# Substitutions in a minibinder against the DNA polymerase III chi subunit

The target was the chi subunit of DNA polymerase III from *Plasticicumulans acidivorans*. The site comprised a loop and neighboring helix and strand residues, combining exposed aromatic side chains with several basic ones.

Target sequence: MPRIDFYLLDSDGEEARLDTACRLVEKAWKQGLRSYLRADTTAEAQALDTRLWTFRKLSFVPHRLQQSGRDAPVLIGTTAVTDDTHPLLVNLGRALPEDFERYQRIVEIVDPDTERREASRVRYKIYRDRGYTPGTIKLK

Starting 64-residue binder: MLYFLRHKRLSRQEIQWLREYFRDKLAFFLRKLKRNPNDEEAKEMIKEVIKQYFLFEKQVEEQR

Structure prediction before any mutation:
């Protein structure tokens, strides 16, 4: 059963949300943990792919768009991995992650945007109804 | 070099991922500079990528 945590941002805007996702997958990579970075749209997946090159001068995060078919310790997509190769899910998407119980850890990123917060409340309730007790972490 | 690389022996797969990463990051900023030859950020990133690549390869050689 995955450990599920909601990371609450108090900054609005796309930049803080994407930067937080990039920092989380970088931290996981440094600890030897492979990550699936789940975007809401293909445009957002492309933005994350580009941002992982630039979000920190000294970042070293090998990454690929999932649709490229190439392997990497960080994959970026809009759906899910179909195997156990990426045990961390970092979720920016509105819908419940497919087969979410496959992951060892799920990090949900929530920002002040009204629609994204409402979608995150729905996911939180689903996790609770399925017997999970998600943690909540406030980020500045 | 990179703090996390100093504490870790890299597997063959990790070395492959990092070599591809350095190649692709360099290519990304070179394309950025080609589109705007006055992009000072891209120029600085190219220098940094090259520096970090040499430090990375030195670490790989030293772990043998």
């Amino acid at each position: 059963m995955p450990r599920i945590d909601f990371y609450l941002l108090d900054s609005d805007g796309e930049e803080a949300r994407l930067d937080t996702a990039c920092r989380l997958v970088e931290k996981a990579w440094k600890q030897g943990l492979r990550s699936y970075l789940r975007a809401d749209t293909t445009a957002e997946a492309q933005a994350l792919d580009t941002r992982l090159w630039t979000f920190r001068k000294l970042s070293f995060v090998p990454h690929r768009l999932q649709q490229s078919g190439r392997d990497a310790p960080v994959l970026i997509g809009t759906t899910a991995v179909t195997d156990d190769t990426h045990p961390l899910l970092v979720n920016l998407g509105r819908a419940l992650p497919e087969d979410f119980e496959r992951y060892q850890r799920i990090v949900e990123i929530v920002d002040p945007d009204t629609e994204r917060r409402e979608a995150s409340r729905v996911r939180y309730k689903i996790y609770r109804d399925r017997g999970y007790t998600p943690g909540t972490i406030k980020l500045k | 070099m990179l703090y996390f690389l100093r504490h870790k022996r890299l597997s063959r797969q990790e070395i492959q991922w990092l070599r591809e990463y350095f190649r692709d990051k360099l290519a990304f900023f070179l394309r950025k500079l080609k589109r705007n030859p006055n992009d000072e950020e891209a120029k600085e990133m190219i220098k940094e990528v090259i520096k970090q690549y040499f430090l990375f390869e030195k670490q790989v050689e030293e772990q043998r």

All structures and outcomes were computed, and none was confirmed experimentally. Each step modified the best binder so far, termed the parent. Substitutions always refer to the binder.

## Step 1. F22H+K25M+E48D

F22 packed against target F60, and E48 against target L58. K25 lay on target W53 and hydrogen-bonded to the target S59 backbone. The variant was predicted to bind worse, and the parent was kept. H22 and D48 preserved their packing, and D48 added a salt bridge to target K57. M25 moved to target L58, so losing the lysine's interactions may have outweighed that gain.

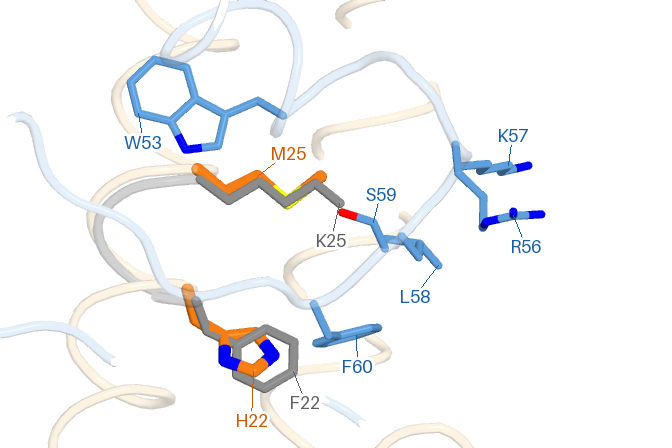
K25M and F22H near target W53, S59 and F60, with old side chains gray, new ones orange and target residues blue. Throughout, dashed lines are the polar contacts of just the one model drawn; the text goes by what most predictions agree on, which may be fewer bonds.

## Step 2. L18I+Y21L+F22I

L18 touched target W29, and F22 target F60. Y21 sat among target W53, F60, V61 and P62, hydrogen-bonding to the S59 backbone. Following these substitutions, predicted binding was weaker. All the packing partners remained, but leucine could not form the hydrogen bond, one plausible cost.

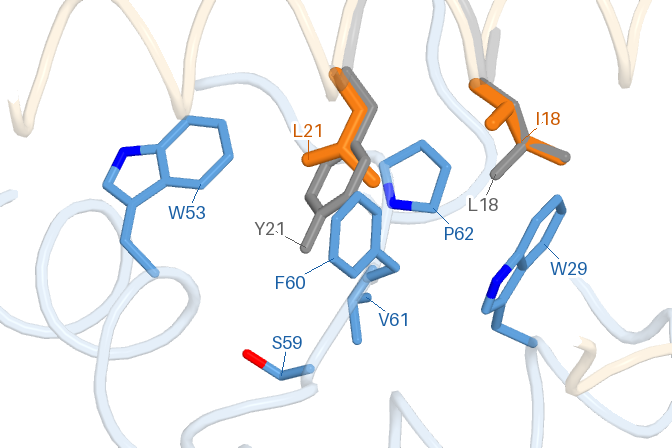
Y21L and L18I near target W29, W53, F60 and P62.

## Step 3. W17L+Q52M

W17 spanned target W29, R34, P62 and D71–P73, while Q52 touched target F60. Applied to the parent, the pair was about neutral for predicted binding and was not retained. L17 reached only target W29 and P73, and M52 had no stable partner. A new hydrogen bond from binder K25 to target S59 may have partly compensated.

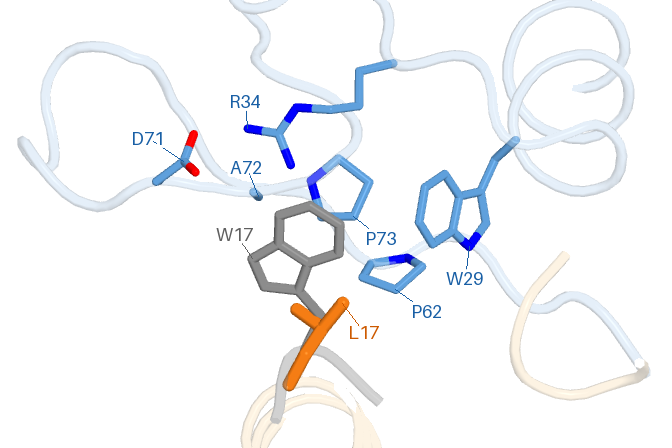
W17L near target W29, R34, P62 and P73.

## Step 4. W17M+F29N

The broad contact of W17 was altered again, along with binder F29, which rested on target T54. The variant underperformed the parent in the predictions. M17 touched only target P62 and P73, and N29 made no lasting contact. Binder L18 also left target W29, so reduced coverage of that tryptophan may have contributed.

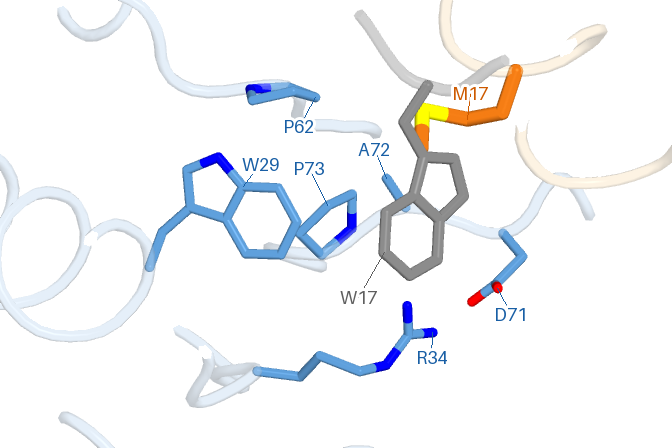
W17M near target W29, P62 and P73.

## Step 5. F4Y+F28A

F4 packed against target W29 and K30, and F28 against target T50, W53 and T54. Swapped into the parent, these residues greatly impaired predicted binding. No reliable binding geometry emerged. Alanine was possibly too small to cover target W53, although the tyrosine's effect could not be separated.

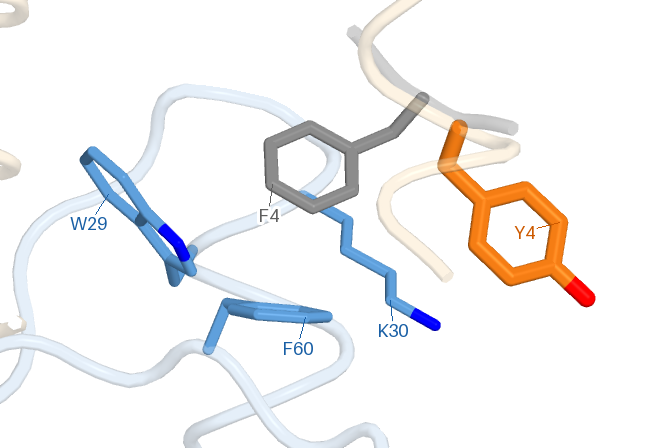
F4Y near target W29, K30 and F60, with the variant laid onto the parent's pose.

## Step 6. F4I+R23Y+Q52F

F4 lay on target W29 and K30, R23 near the like charges of target R64 and R70, and Q52 on target F60. The modelled interface was worse for this variant. I4 shifted to target F60, F52 touched target L58 and F60, and Y23 had no steady partner. Any relief of repulsion was perhaps outweighed by packing lost at position 4 and between binder E48 and target L58.

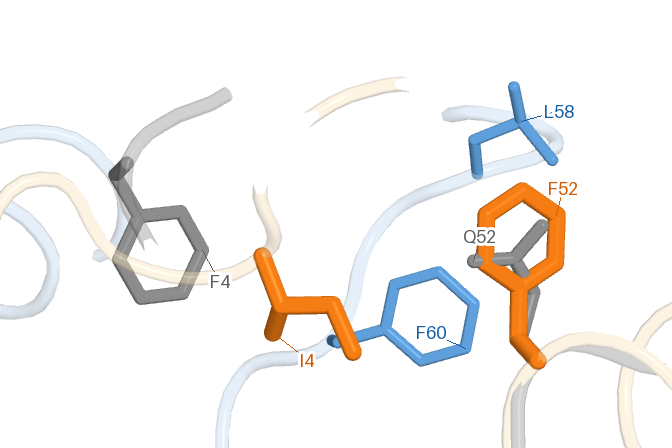
F4I and Q52F near target L58 and F60, with the old binder laid onto the new pose.

## Step 7. L18D+R23A+K34R

L18 contacted target W29, R23 faced target R64 and R70, and K34 had no steady partner. With these substitutions, the binder was expected to bind more weakly. D18 lay against target F60, while A23 and R34 of the binder made no stable contacts. Placing a carboxylate on an aromatic surface probably carried a desolvation cost.

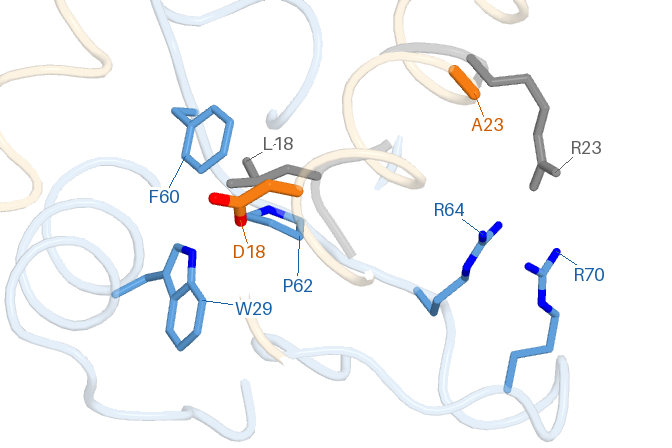
L18D and R23A near target W29, F60, R64 and R70.

## Step 8. K8R+L18N

K8 grazed target G32, and L18 packed on target W29. The pair disfavored binding in the model. R8 remained peripheral, and N18 moved to target F60. Because even an uncharged polar residue accompanied a decline, position 18 appeared to prefer nonpolar packing.

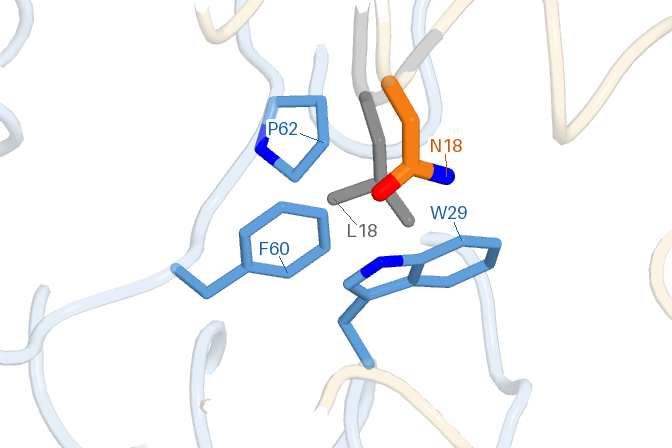
L18N near target W29, F60 and P62.

## Step 9. L2I+E14W+Q52L

L2 and Q52 both touched target F60, whereas E14 only brushed target W29. This binder fell below the parent in predicted binding. W14 engaged target W29 and F60, but I2 and L52 lost contact, and binder F4 and L18 left target W29. The bulky indole may have displaced existing packing.

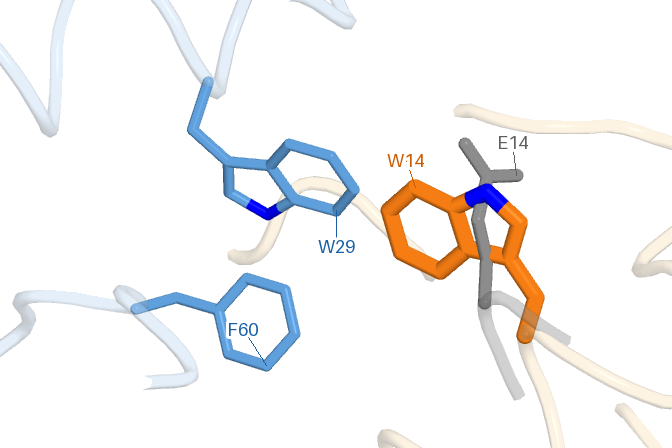
E14W near target W29 and F60.

## Step 10. L2E+Y21H+R23A

L2 touched target F60, Y21 lay between target W53 and F60–P62, and R23 sat near target R64 and R70. The change boosted predicted binding, and the variant became the parent. H21 kept the tyrosine's packing partners and hydrogen-bonded to the backbone of target V61 instead of S59. A23 removed a like-charge pairing, and E2 skimmed target K30 and L58. The new bond and reduced repulsion could both have helped, but neither was isolated, and R23A had also appeared in step 7.

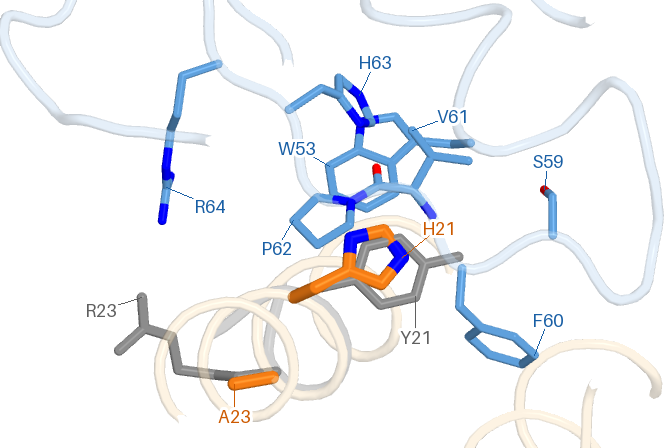
Y21H and R23A near target W53, F60, V61 and R64.

## Step 11. F4Q+E20Y+F28I

In the new parent, F4 only grazed target F60, and E20 target R64 and R70. F28 covered target T50, W53 and T54. The variant was computed to bind worse. Q4 brushed target K30, Y20 had no steady partner, and I28 retained only target W53. Removing an acid near two arginines may have hurt, as might a β-branched residue within the helix.

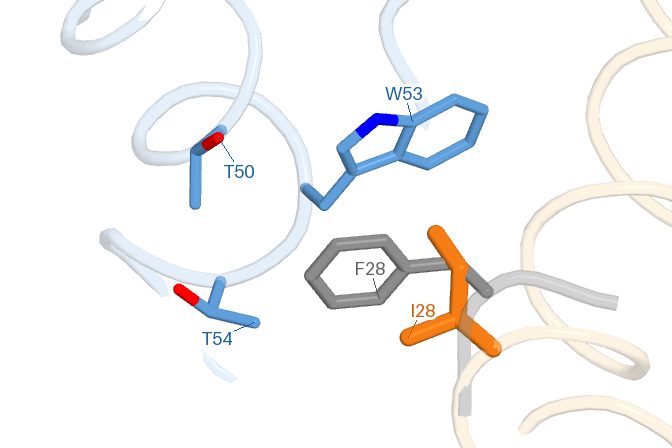
F28I near target T50, W53 and T54.

## Step 12. K25L+E48L

K25 packed on target W53 and F60 and bonded to the S59 backbone, while E48 touched target L58. After substitution, predicted binding was far weaker, with no dependable pose. As in step 1, losing the lysine was a likely factor, since it supplied both an aliphatic stem and a hydrogen-bond donor.

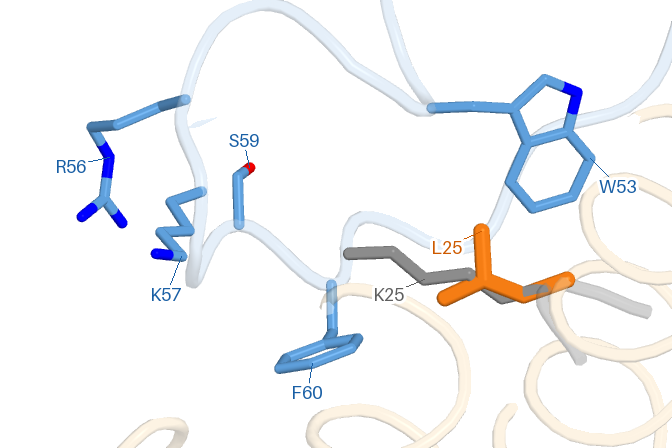
K25L near target W53, S59 and F60.

## Step 13. F4E+W17V+F28E

F4 was marginal at target F60, W17 spanned target W29, R34, P62, A72 and P73, and F28 covered target T50, W53 and T54. Together the substitutions strongly disfavored modelled binding, and the binder could not be placed confidently. Shrinking one hydrophobic contact while charging another probably removed too much nonpolar surface.

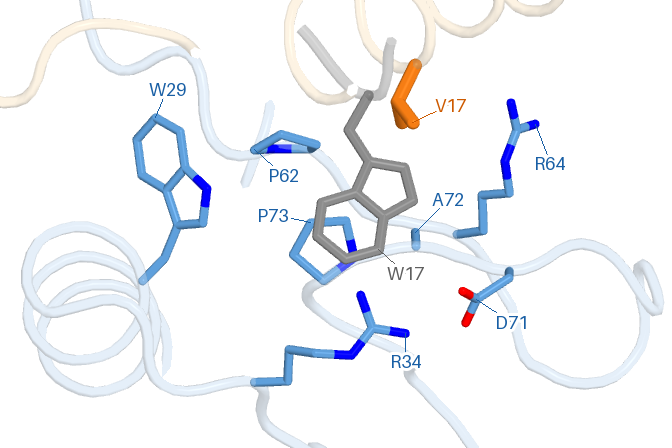
W17V near target W29, R34, P62 and P73.

## Step 14. L18Q+H21R+F28H

L18 touched target W29 and P62, H21 packed around target V61 and bonded to its backbone, and F28 covered target T50, W53 and T54. The variant was predicted to underperform the parent, and its pose shifted. H28 gained a hydrogen bond to target T50, but Q18 barely reached target F60. R21 lost its backbone bond and approached target R64, suggesting a cost from charge repulsion.

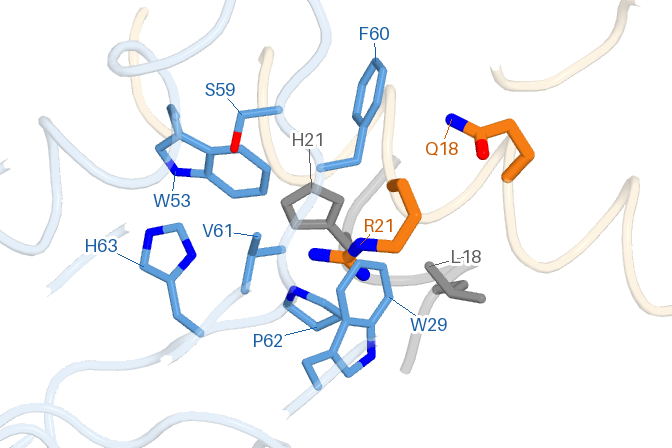
H21R and L18Q near target W29, F60, V61 and P62.

## Step 15. F28M+E48I

F28 lay on target T50, W53 and T54, and E48 on target L58. Introduced into the parent, the pair improved predicted binding and was carried forward. M28 contacted only target W53, and I48 packed against target K57. Flexible methionine may have fitted the indole well, and isoleucine the lysine's aliphatic stem, but the contacts alone did not explain the gain.

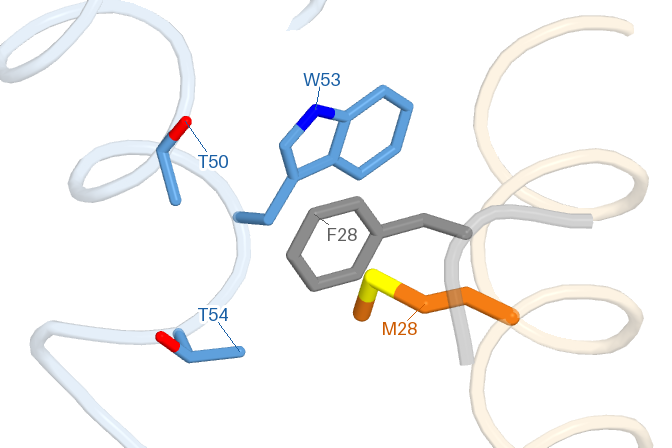
F28M near target T50, W53 and T54.

## Step 16. F4M+K8L+M28F

F4 packed on target F60, K8 had no steady partner, and M28 touched target W53. The predicted interface was worse, so the parent stood. F28 regained target T50 and T54, but M4 and L8 made no stable contacts, and binder L5 left target W29. These losses near the binder's N-terminus may have outweighed the restored packing.

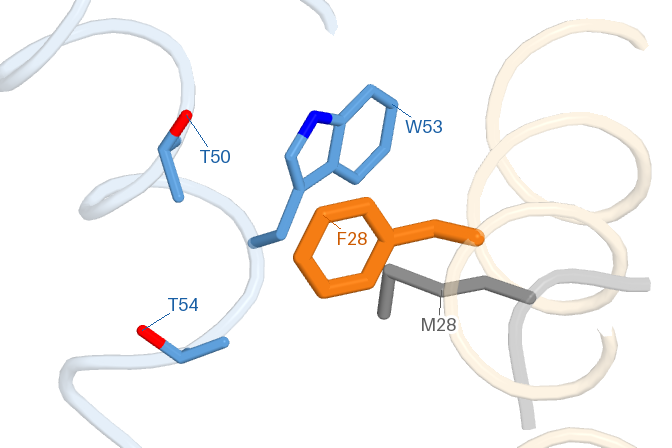
M28F near target T50, W53 and T54.

## Final design and features favored by the target

The best design, from step 15, carried L2E+Y21H+R23A+F28M+E48I. Its interface was confidently modelled, and it was predicted to bind far better than the starting binder.

Final sequence: MEYFLRHKRLSRQEIQWLREHFADKLAMFLRKLKRNPNDEEAKEMIKIVIKQYFLFEKQVEEQR

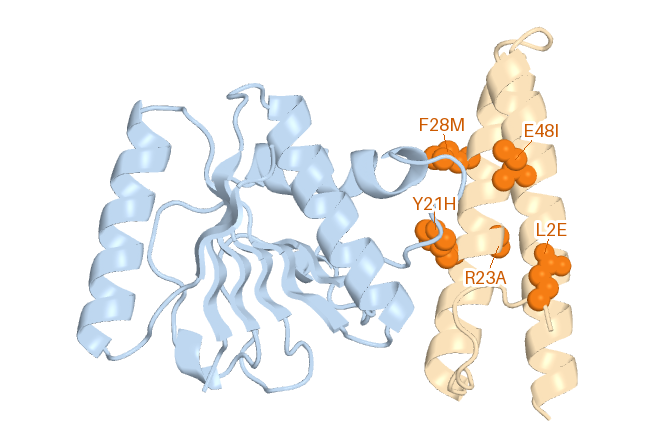
The final complex, with the target pale blue, the binder pale orange and side chains differing from the start as orange spheres.

Because substitutions were always combined, individual preferences remained inferences. The predictions favored a first helix that covered target W29, W53 and F60–P62 with nonpolar side chains: leucine at 18, phenylalanine at 22 and methionine at 28. Tryptophan at 17 gave broad coverage, although leucine was tolerated in one combination. Histidine at 21 and lysine at 25 combined packing with hydrogen bonds to the target backbone.

At the basic rim, the favored design paired binder E20, D24 and E44 with target R70, R64 and K57, respectively, and placed I48 against target K57. The predictions argued against polar residues at 18, aliphatic replacements for K25, alanine or glutamate at 28, and positive charge close to target R64.